The binder covered a patch on a DUF192 domain-containing protein from Halomonas, where a short helical stretch and neighbouring loops present aromatic, aliphatic and arginine side chains. The binder, a 93-residue miniprotein, met this surface mainly through its fourth and fifth strands.

Target sequence: MGYKSGKIYNLNSNEVLFSQSVCPEGFLARLRGLQWRAELNEDQAWWFRSCNSVHTFGMKFSLDVIHLSDNGMIIKIDEHIKKRRISFSSKGSTVVEIKAGLAASKGLKCGIFLGWSNA

Starting binder sequence: EEDVDIHIKKEDDEDRVFIFLGDGKLLIELVIKKDDDGDLSLYLDVEFDEDYVDEDNVFIYVENVSLDGDTATLRLYIEVNGEIYVFTITLEL

Modelled complex:
Amino acid sequence: MGYKSGKIYNLNSNEVLFSQSVCPEGFLARLRGLQWRAELNEDQAWWFRSCNSVHTFGMKFSLDVIHLSDNGMIIKIDEHIKKRRISFSSKGSTVVEIKAGLAASKGLKCGIFLGWSNA
Amino acid sequence: EEDVDIHIKKEDDEDRVFIFLGDGKLLIELVIKKDDDGDLSLYLDVEFDEDYVDEDNVFIYVENVSLDGDTATLRLYIEVNGEIYVFTITLEL
Repeated sequence: MGYKSGKIYNLNSNEVLFSQSVCPEGFLARLRGLQWRAELNEDQAWWFRSCNSVHTFGMKFSLDVIHLSDNGMIIKIDEHIKKRRISFSSKGSTVVEIKAGLAASKGLKCGIFLGWSNA
Repeated sequence: EEDVDIHIKKEDDEDRVFIFLGDGKLLIELVIKKDDDGDLSLYLDVEFDEDYVDEDNVFIYVENVSLDGDTATLRLYIEVNGEIYVFTITLEL
């Protein structure tokens, strides 16, 4: 029960954005996150519930970091986050980590609503 | 357990938190400052003796970051060779 697989949707359009997504739910799974893992592909995202900050120590690749409010609205996007940085949003409730560049290429902006659906 | 030491240094416009583990063989430096938007800007550096720990056996997790006026609070988890250390850090910026 350390991970759930699922899909992330754009709730405004019902488009599936990331079909091979992971929601870490176990403490150890959440602690370790993406550190030392292989780079995400275009269909993969990590959905961190109850989370308002992400750091890039141990990341082997660049990320876009999306902060969601408690109703799933995008409130902050840090694109191409630099190594050894912490992305933080004091009003954030969920963090979505995706391959760098995909926020722009998929047209994600503040005000768009994202949702999670279990696989 | 008794190998943990924490120091906080306040510099002009930033605070630095130094966490020493393994009798000083693993050092975690967290730099915290208020950015131009009034939000937090943070970065993290890690130095270690490779005889003490392999890099990919060090995991760091930062959560519950909050800023109330000039007071920043965060919870920091550090896993080293499977052992987990937890810190709650409160800083006046």

All structures and binding changes here came from a computational model, and none was measured. Each round mutated the parent sequence, the best binder so far, and was compared with it.

## Round 1

The first variant was S41N+L44M+D56E+F59S. S41 made no lasting contact, L44 met target H55 and R84, D56 touched target W36, and F59 lay against target L31, R32, Q35 and W36.

If tested, it was expected to come out behind the parent sequence. No reliable pose emerged. Losing the F59 ring was a plausible cause, since serine covers far less surface.

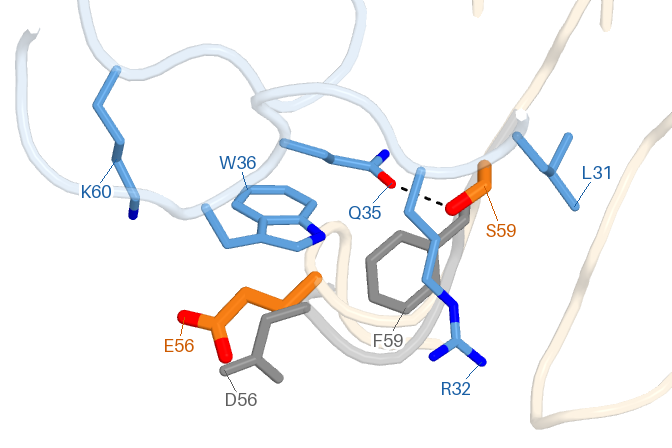
F59S and D56E near target L31, R32, Q35 and W36, with old side chains gray, new ones orange and target residues blue. The close-ups each come from a single predicted structure, whose polar contacts are dashed; the discussion ignores those that don't recur across predictions.

## Round 2

In E2N+I60L+N64V, E2 lay off the interface and N64 grazed target N52. I60 formed backbone hydrogen bonds to target Q35 and H55 and rested against H55 and F57.

The variant was predicted to preserve affinity and was not adopted. V64 reached target F88, but L60 lost its packing against H55, and binder Y61 and V65 lost hydrogen bonds. Gains and losses may have cancelled.

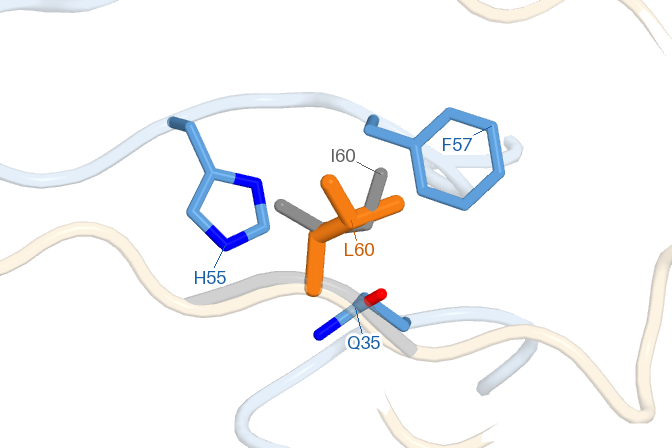
I60L beside target Q35, H55 and F57.

## Round 3

F48L+I60L+Y61R+N64V repeated two of those mutations. F48 made no lasting contact, while Y61 hydrogen-bonded to target R30 and touched L31.

The computed verdict was strongly beneficial, and this became the parent sequence. L60 held the contacts of I60. V64 took over from binder V65 in meeting target F88 and bonding through its backbone to N52. R61 still touched target L31 but put a positive charge near R30, hardly an obvious advantage. The contrast with round 2 suggested a role for F48L, Y61R or the absence of E2N, without separating them.

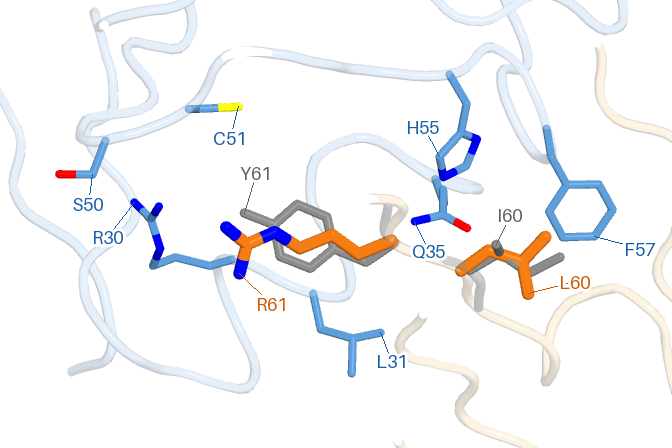
I60L and Y61R among target R30, L31, Q35, H55 and F57.

## Round 4

Y43Q+L60T+V64I changed Y43, which lay against target R85, along with L60 at target H55 and F57 and V64 at target N52 and F88.

It was best thought of as a predicted downgrade. Q43 only brushed the target, I64 lost the N52 bond, and T60 traded packing against H55 for a hydrogen bond. Binder L44 also left H55, so weaker packing may have outweighed the new polar contacts.

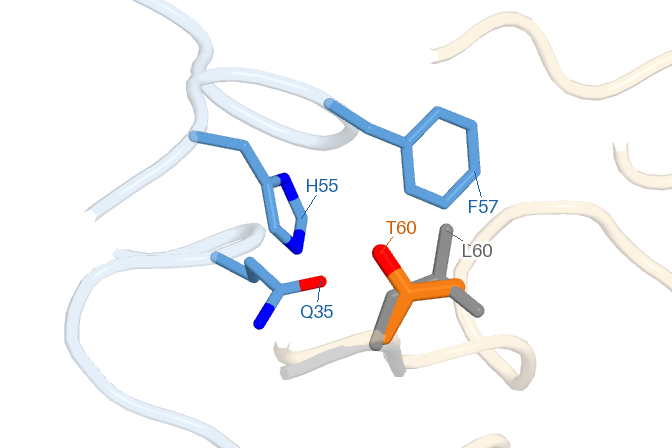
L60T with target Q35, H55 and F57.

## Round 5

Next came L42M+D56K+V62I. L42 touched target I86 and F88 and paired with the I86 backbone. D56 touched target W36, and V62 met target S53 and I86.

In a test, this variant was expected to finish ahead, so it became the parent sequence. M42 kept the packing without the backbone bond, K56 stayed against W36, and I62 kept only its backbone bond to S53. Lysine can interact favorably with a tryptophan ring, but the contacts did not explain the gain.

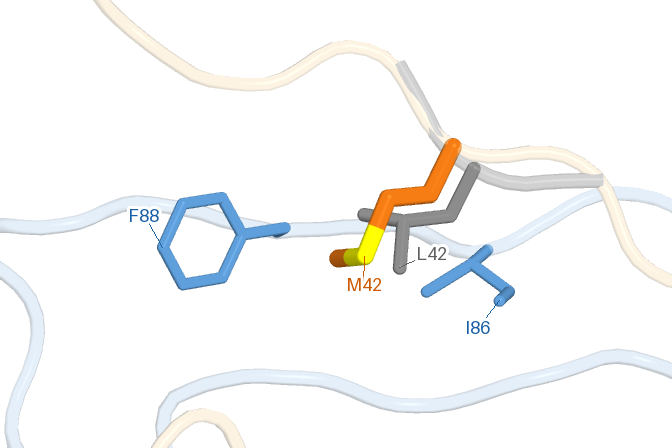
L42M next to target I86 and F88.

## Round 6

E14K+D51E+I89V altered residues in the second strand, a loop and the seventh strand, none in sustained contact with the target.

The model marked it as affinity-enhancing, and all three mutations were carried forward. The new residues also stayed off the interface, so any benefit was presumably indirect, perhaps through folding or overall charge.

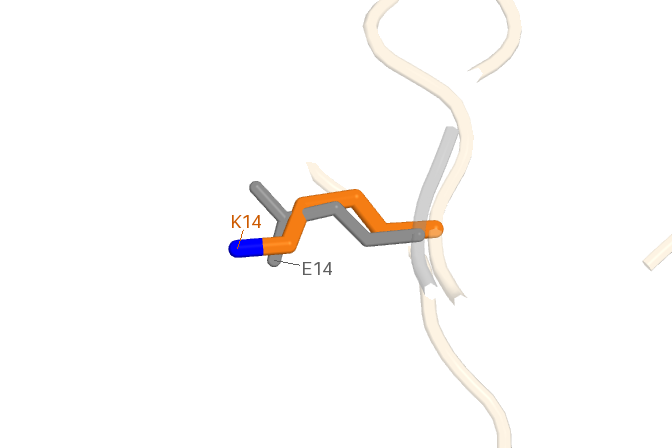
E14K, with no target residue close enough to draw.

## Round 7

In L44E+V46W+F59V+R61L, the original residues all touched the target: L44 at H55, R84 and I86, V46 at F57, F59 at R32, Q35 and W36, and R61 at R30 and L31.

The predicted verdict was severely detrimental, and the binder could not be placed reliably. Burying a charge at 44, crowding 46 and shrinking 59 could each have contributed.

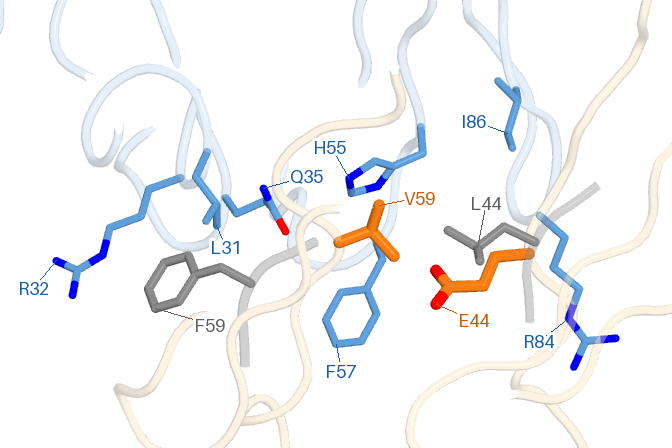
F59V and L44E, overlaid on the earlier pose, near target R32, Q35, H55 and I86.

## Round 8

L30W+L44E+K56I again replaced L44, together with L30, which skimmed target I86, and K56, which touched target W36.

This counted as a large computed downgrade, with no trustworthy pose. L44E was shared with round 7, hinting that a carboxylate fitted poorly between target H55 and I86, though it was never tried alone.

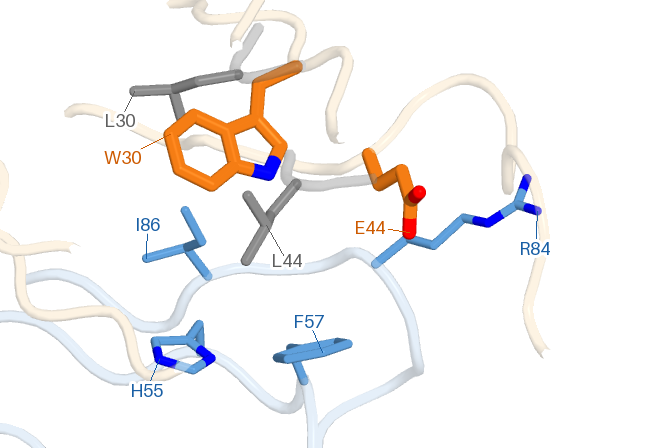
L44E and L30W, overlaid on the earlier pose, near target H55, F57, R84 and I86.

## Round 9

D3N+S41D+L91V changed three residues that had no persistent target contact.

If tested, it was expected to come out level with the parent sequence, which was retained. D41 formed a salt bridge with target R85. Exposed ion pairs often add little, because water already solvates both charges well.

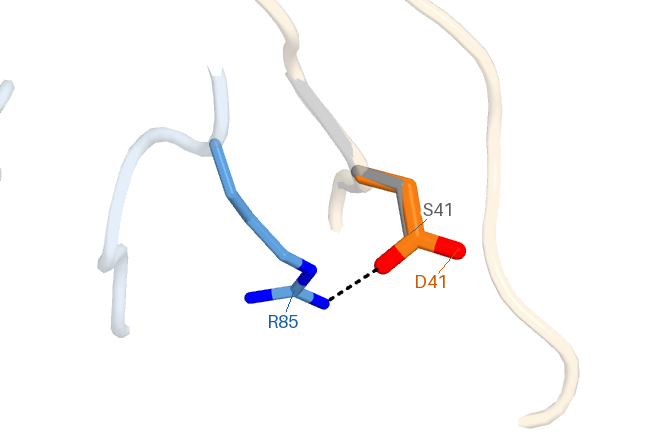
S41D with target R85.

## Round 10

In Y43A+V58S+I84F, Y43 had rested on target R85, V58 had met target W36 and F57, and I84 had covered target F27 and L31.

The variant was predicted to lower affinity sharply and yielded no dependable complex. Alanine and serine removed packing surface, while phenylalanine may have crowded the target helix.

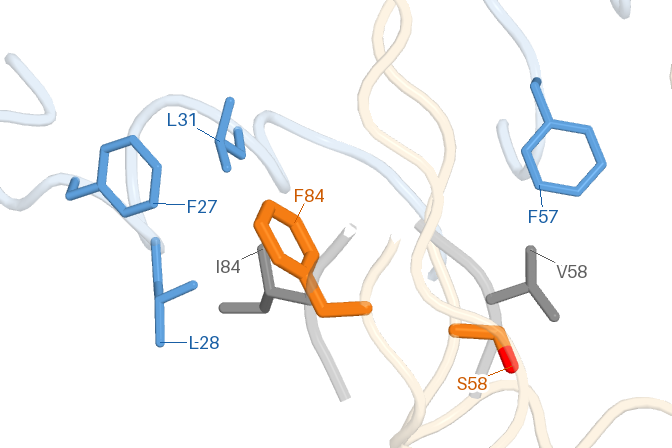
V58S and I84F near target F27, L28, L31 and F57.

## Round 11

L40Q+Y43H+L60D+E79P replaced L40 at target F88, Y43 at target R85, L60 at target H55 and F57, and E79, the salt-bridge partner of target R32.

The model judged it highly detrimental and found no convincing pose. Polar groups at 40 and 60 probably suited their aromatic neighbours poorly, and proline could have disrupted the sixth strand.

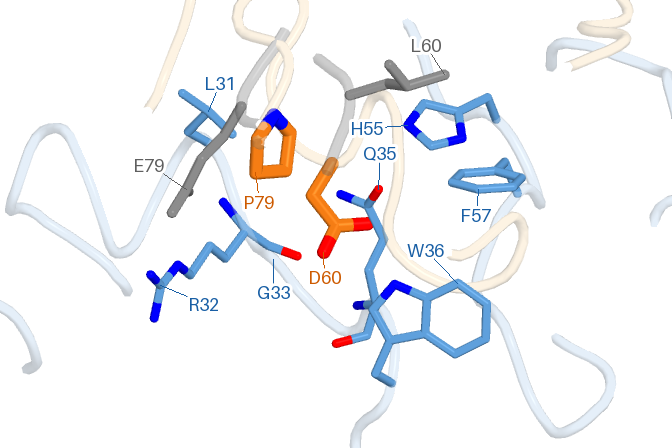
L60D and E79P, overlaid on the earlier pose, near target R32, Q35, H55 and F57.

## Round 12

E55D+F59M+L60I made conservative changes. E55 touched target W36 and bonded to it through the backbone, F59 covered target R32, Q35 and W36, and L60 met target Q35, H55 and F57.

It amounted to a major predicted downgrade. M59 kept the same partners, but D55 lost the W36 bond and I60 lost its packing against H55. Side-chain shape seemed to matter even within a chemical class.

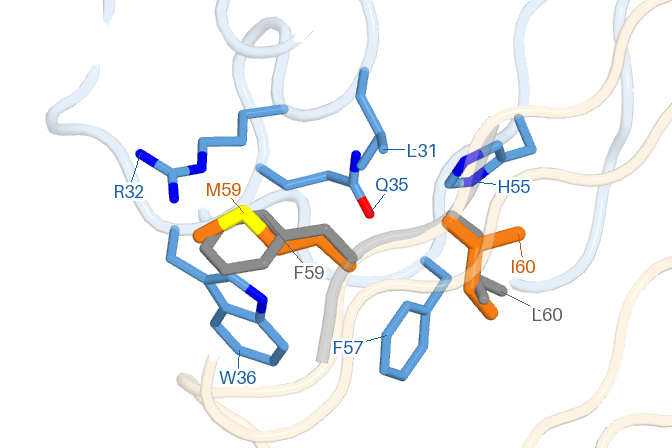
L60I and F59M with target R32, Q35, W36, H55 and F57.

## Round 13

D15V+K25Y+F59Y+E79L combined two positions off the interface with F59, beside target W36, and E79, paired with target R32.

A test was expected to put it far behind the parent sequence. Y59 kept its partners, while L79 touched target L31 and gave up the salt bridge. Binder E55 and V64 lost backbone bonds too, suggesting a wider loosening.

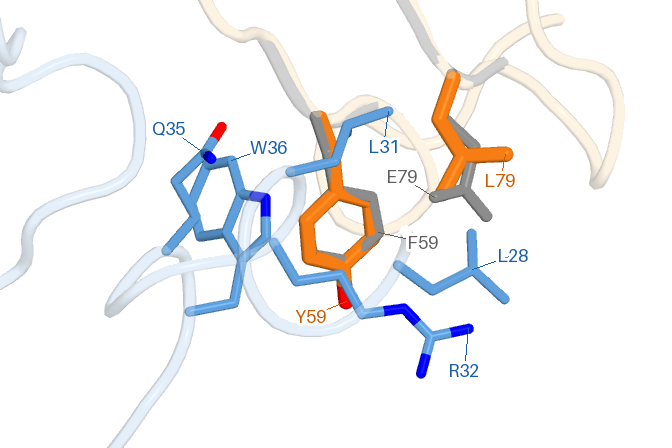
F59Y and E79L near target L31, R32, Q35 and W36.

## Round 14

Y43E+L44F+F59M+R61M altered Y43 and L44, along the target's R84 to I86 segment, and F59 and R61, along its R30 to W36 segment.

The computed annotation was strongly affinity-lowering, and the pose was uncertain. Reshaping both main binding strands at once may have left too little intact.

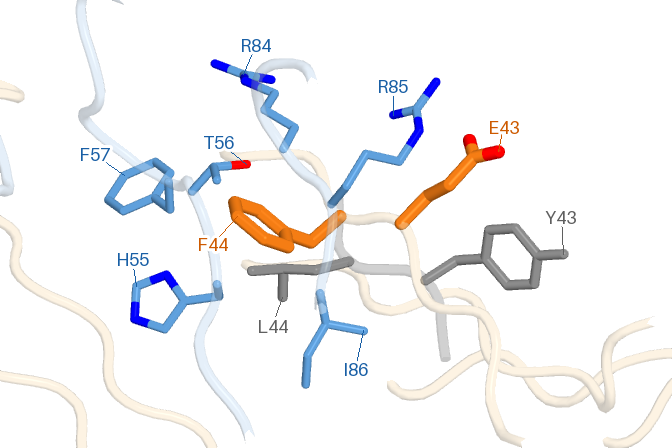
L44F and Y43E near target H55, R84, R85 and I86.

## Round 15

In D45Y+E79Q+I84Y, D45 and E79 had formed salt bridges with target R84 and R32, respectively, and I84 had touched target F27 and L31.

The predicted verdict was detrimental. Y45 still lay against R84, Q79 hydrogen-bonded to R32, and Y84 additionally reached target L28. The extra packing apparently failed to repay the lost charge pairs.

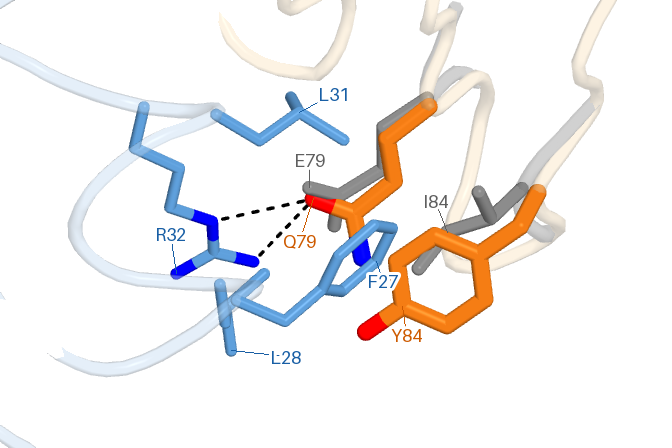
I84Y and E79Q with target F27, L28, L31 and R32.

## Round 16

L30V+V64T+L67R+E79K changed L30 and L67, which grazed target I86 and S90, respectively, plus V64 at target N52 and F88 and E79 at target R32.

The model treated it as a steep downgrade, without a credible pose. Lysine facing R32 would turn attraction into repulsion, and threonine offered F88 a more polar neighbour.

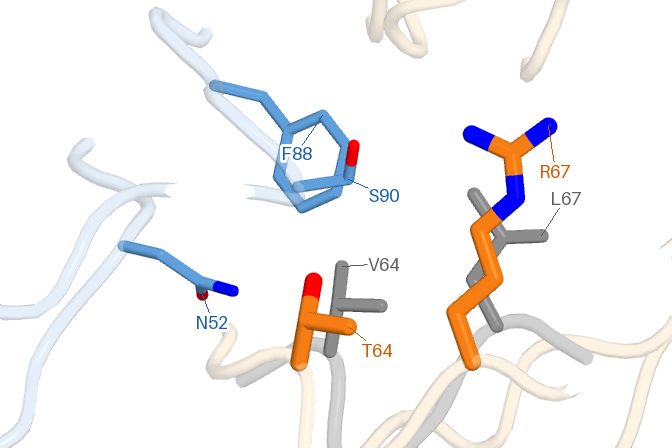
V64T and L67R near target N52, F88 and S90.

## Round 17

K56D+F59Y+L60I+R61W replaced residues that together lay against target R30 through W36 and, through L60, target H55 and F57.

If tested, it was expected to trail the parent sequence by a wide margin. The new residues kept those partners and W61 added target F27, while binder E55 lost its W36 bond. Such modest changes did not readily explain the drop.

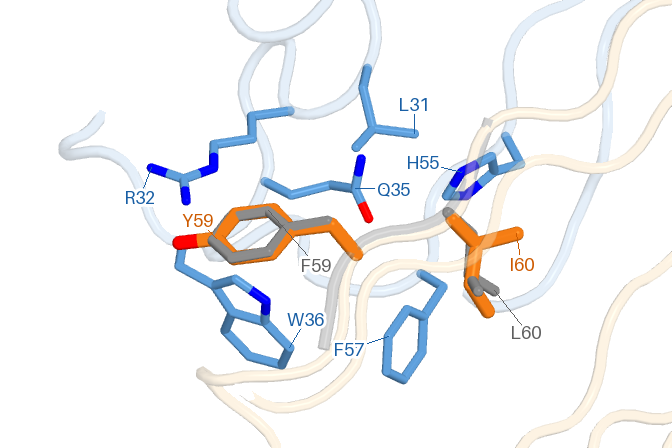
L60I and F59Y beside target R32, Q35, W36, H55 and F57.

## Round 18

D3N+E55K+F59Y involved D3, off the interface, and E55 and F59, both touching target W36.

It was annotated as affinity-preserving in the model, and the parent sequence stayed. K55 touched W36 without the backbone bond, and Y59 added target L31. Tyrosine at 59 and loss of that bond thus seemed tolerable, pointing to other causes in rounds 12, 13 and 17.

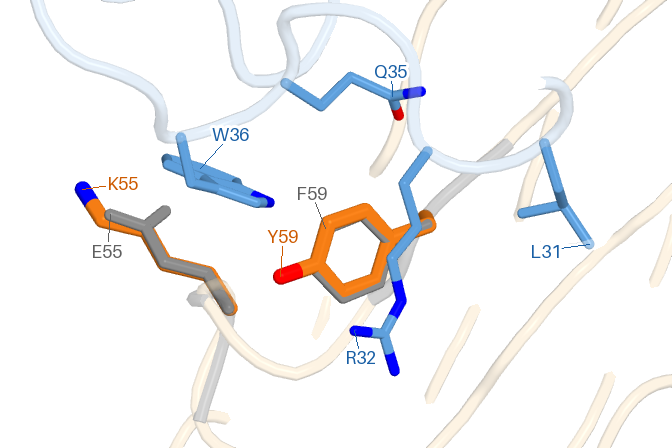
F59Y and E55K with target L31, R32, Q35 and W36.

## Round 19

In V46L+K56S+F59Q, V46 had touched target F57, K56 target W36, and F59 target R32, Q35 and W36.

The computed verdict was very detrimental, with no reliable pose. As in every variant lacking an aromatic ring at 59, predicted binding fell, although other mutations always came along.

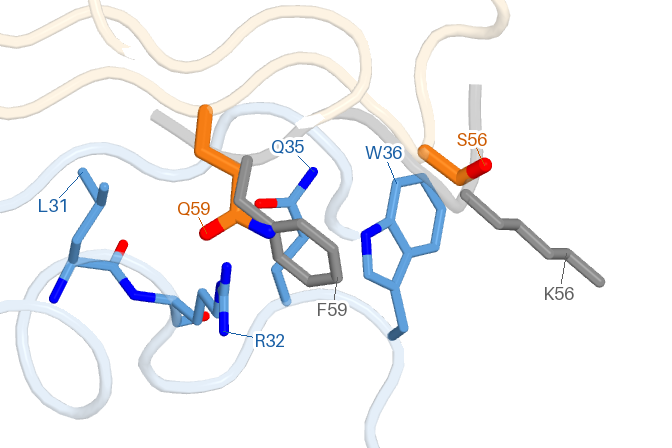
F59Q and K56S near target L31, R32, Q35 and W36.

## What the predictions favor

The best design was the round 6 sequence, carrying E14K+L42M+F48L+D51E+D56K+I60L+Y61R+V62I+N64V+I89V. It had a confidently modelled interface and was predicted to bind far better than the start.

Final binder sequence: EEDVDIHIKKEDDKDRVFIFLGDGKLLIELVIKKDDDGDLSMYLDVELDEEYVDEKNVFLRIEVVSLDGDTATLRLYIEVNGEIYVFTVTLEL

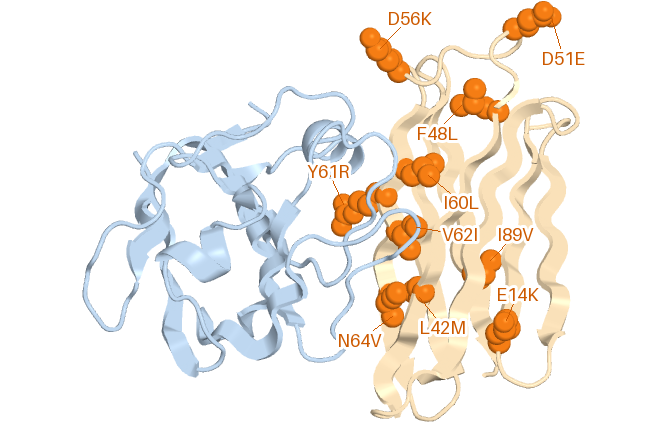
The final complex, with the target pale blue, the binder pale orange and side chains that differ from the start as orange spheres.

The predictions favored two binder strands anchored by backbone hydrogen bonds and lined with nonpolar side chains. In the fourth strand, L40, M42, L44 and V46 covered target F88, I86, H55 and F57, while Y43 lay against target R85. The fifth strand did best with an aromatic ring at 59 beside target W36, leucine at 60 against target H55 and F57, and valine at 64 against target F88. Binder Y77 and I84 covered target F27 and L31, and the acids at 45 and 79 paired with target R84 and R32. The leading designs also had K56 and R61, though neither was tested alone.

The predictions argued against polar or charged groups at 44 and 60, nonaromatic residues at 59, and loss of the acid at 79, all inferred from combined mutations. Extra bulk or an added surface salt bridge brought no predicted gain in the variants that tried them.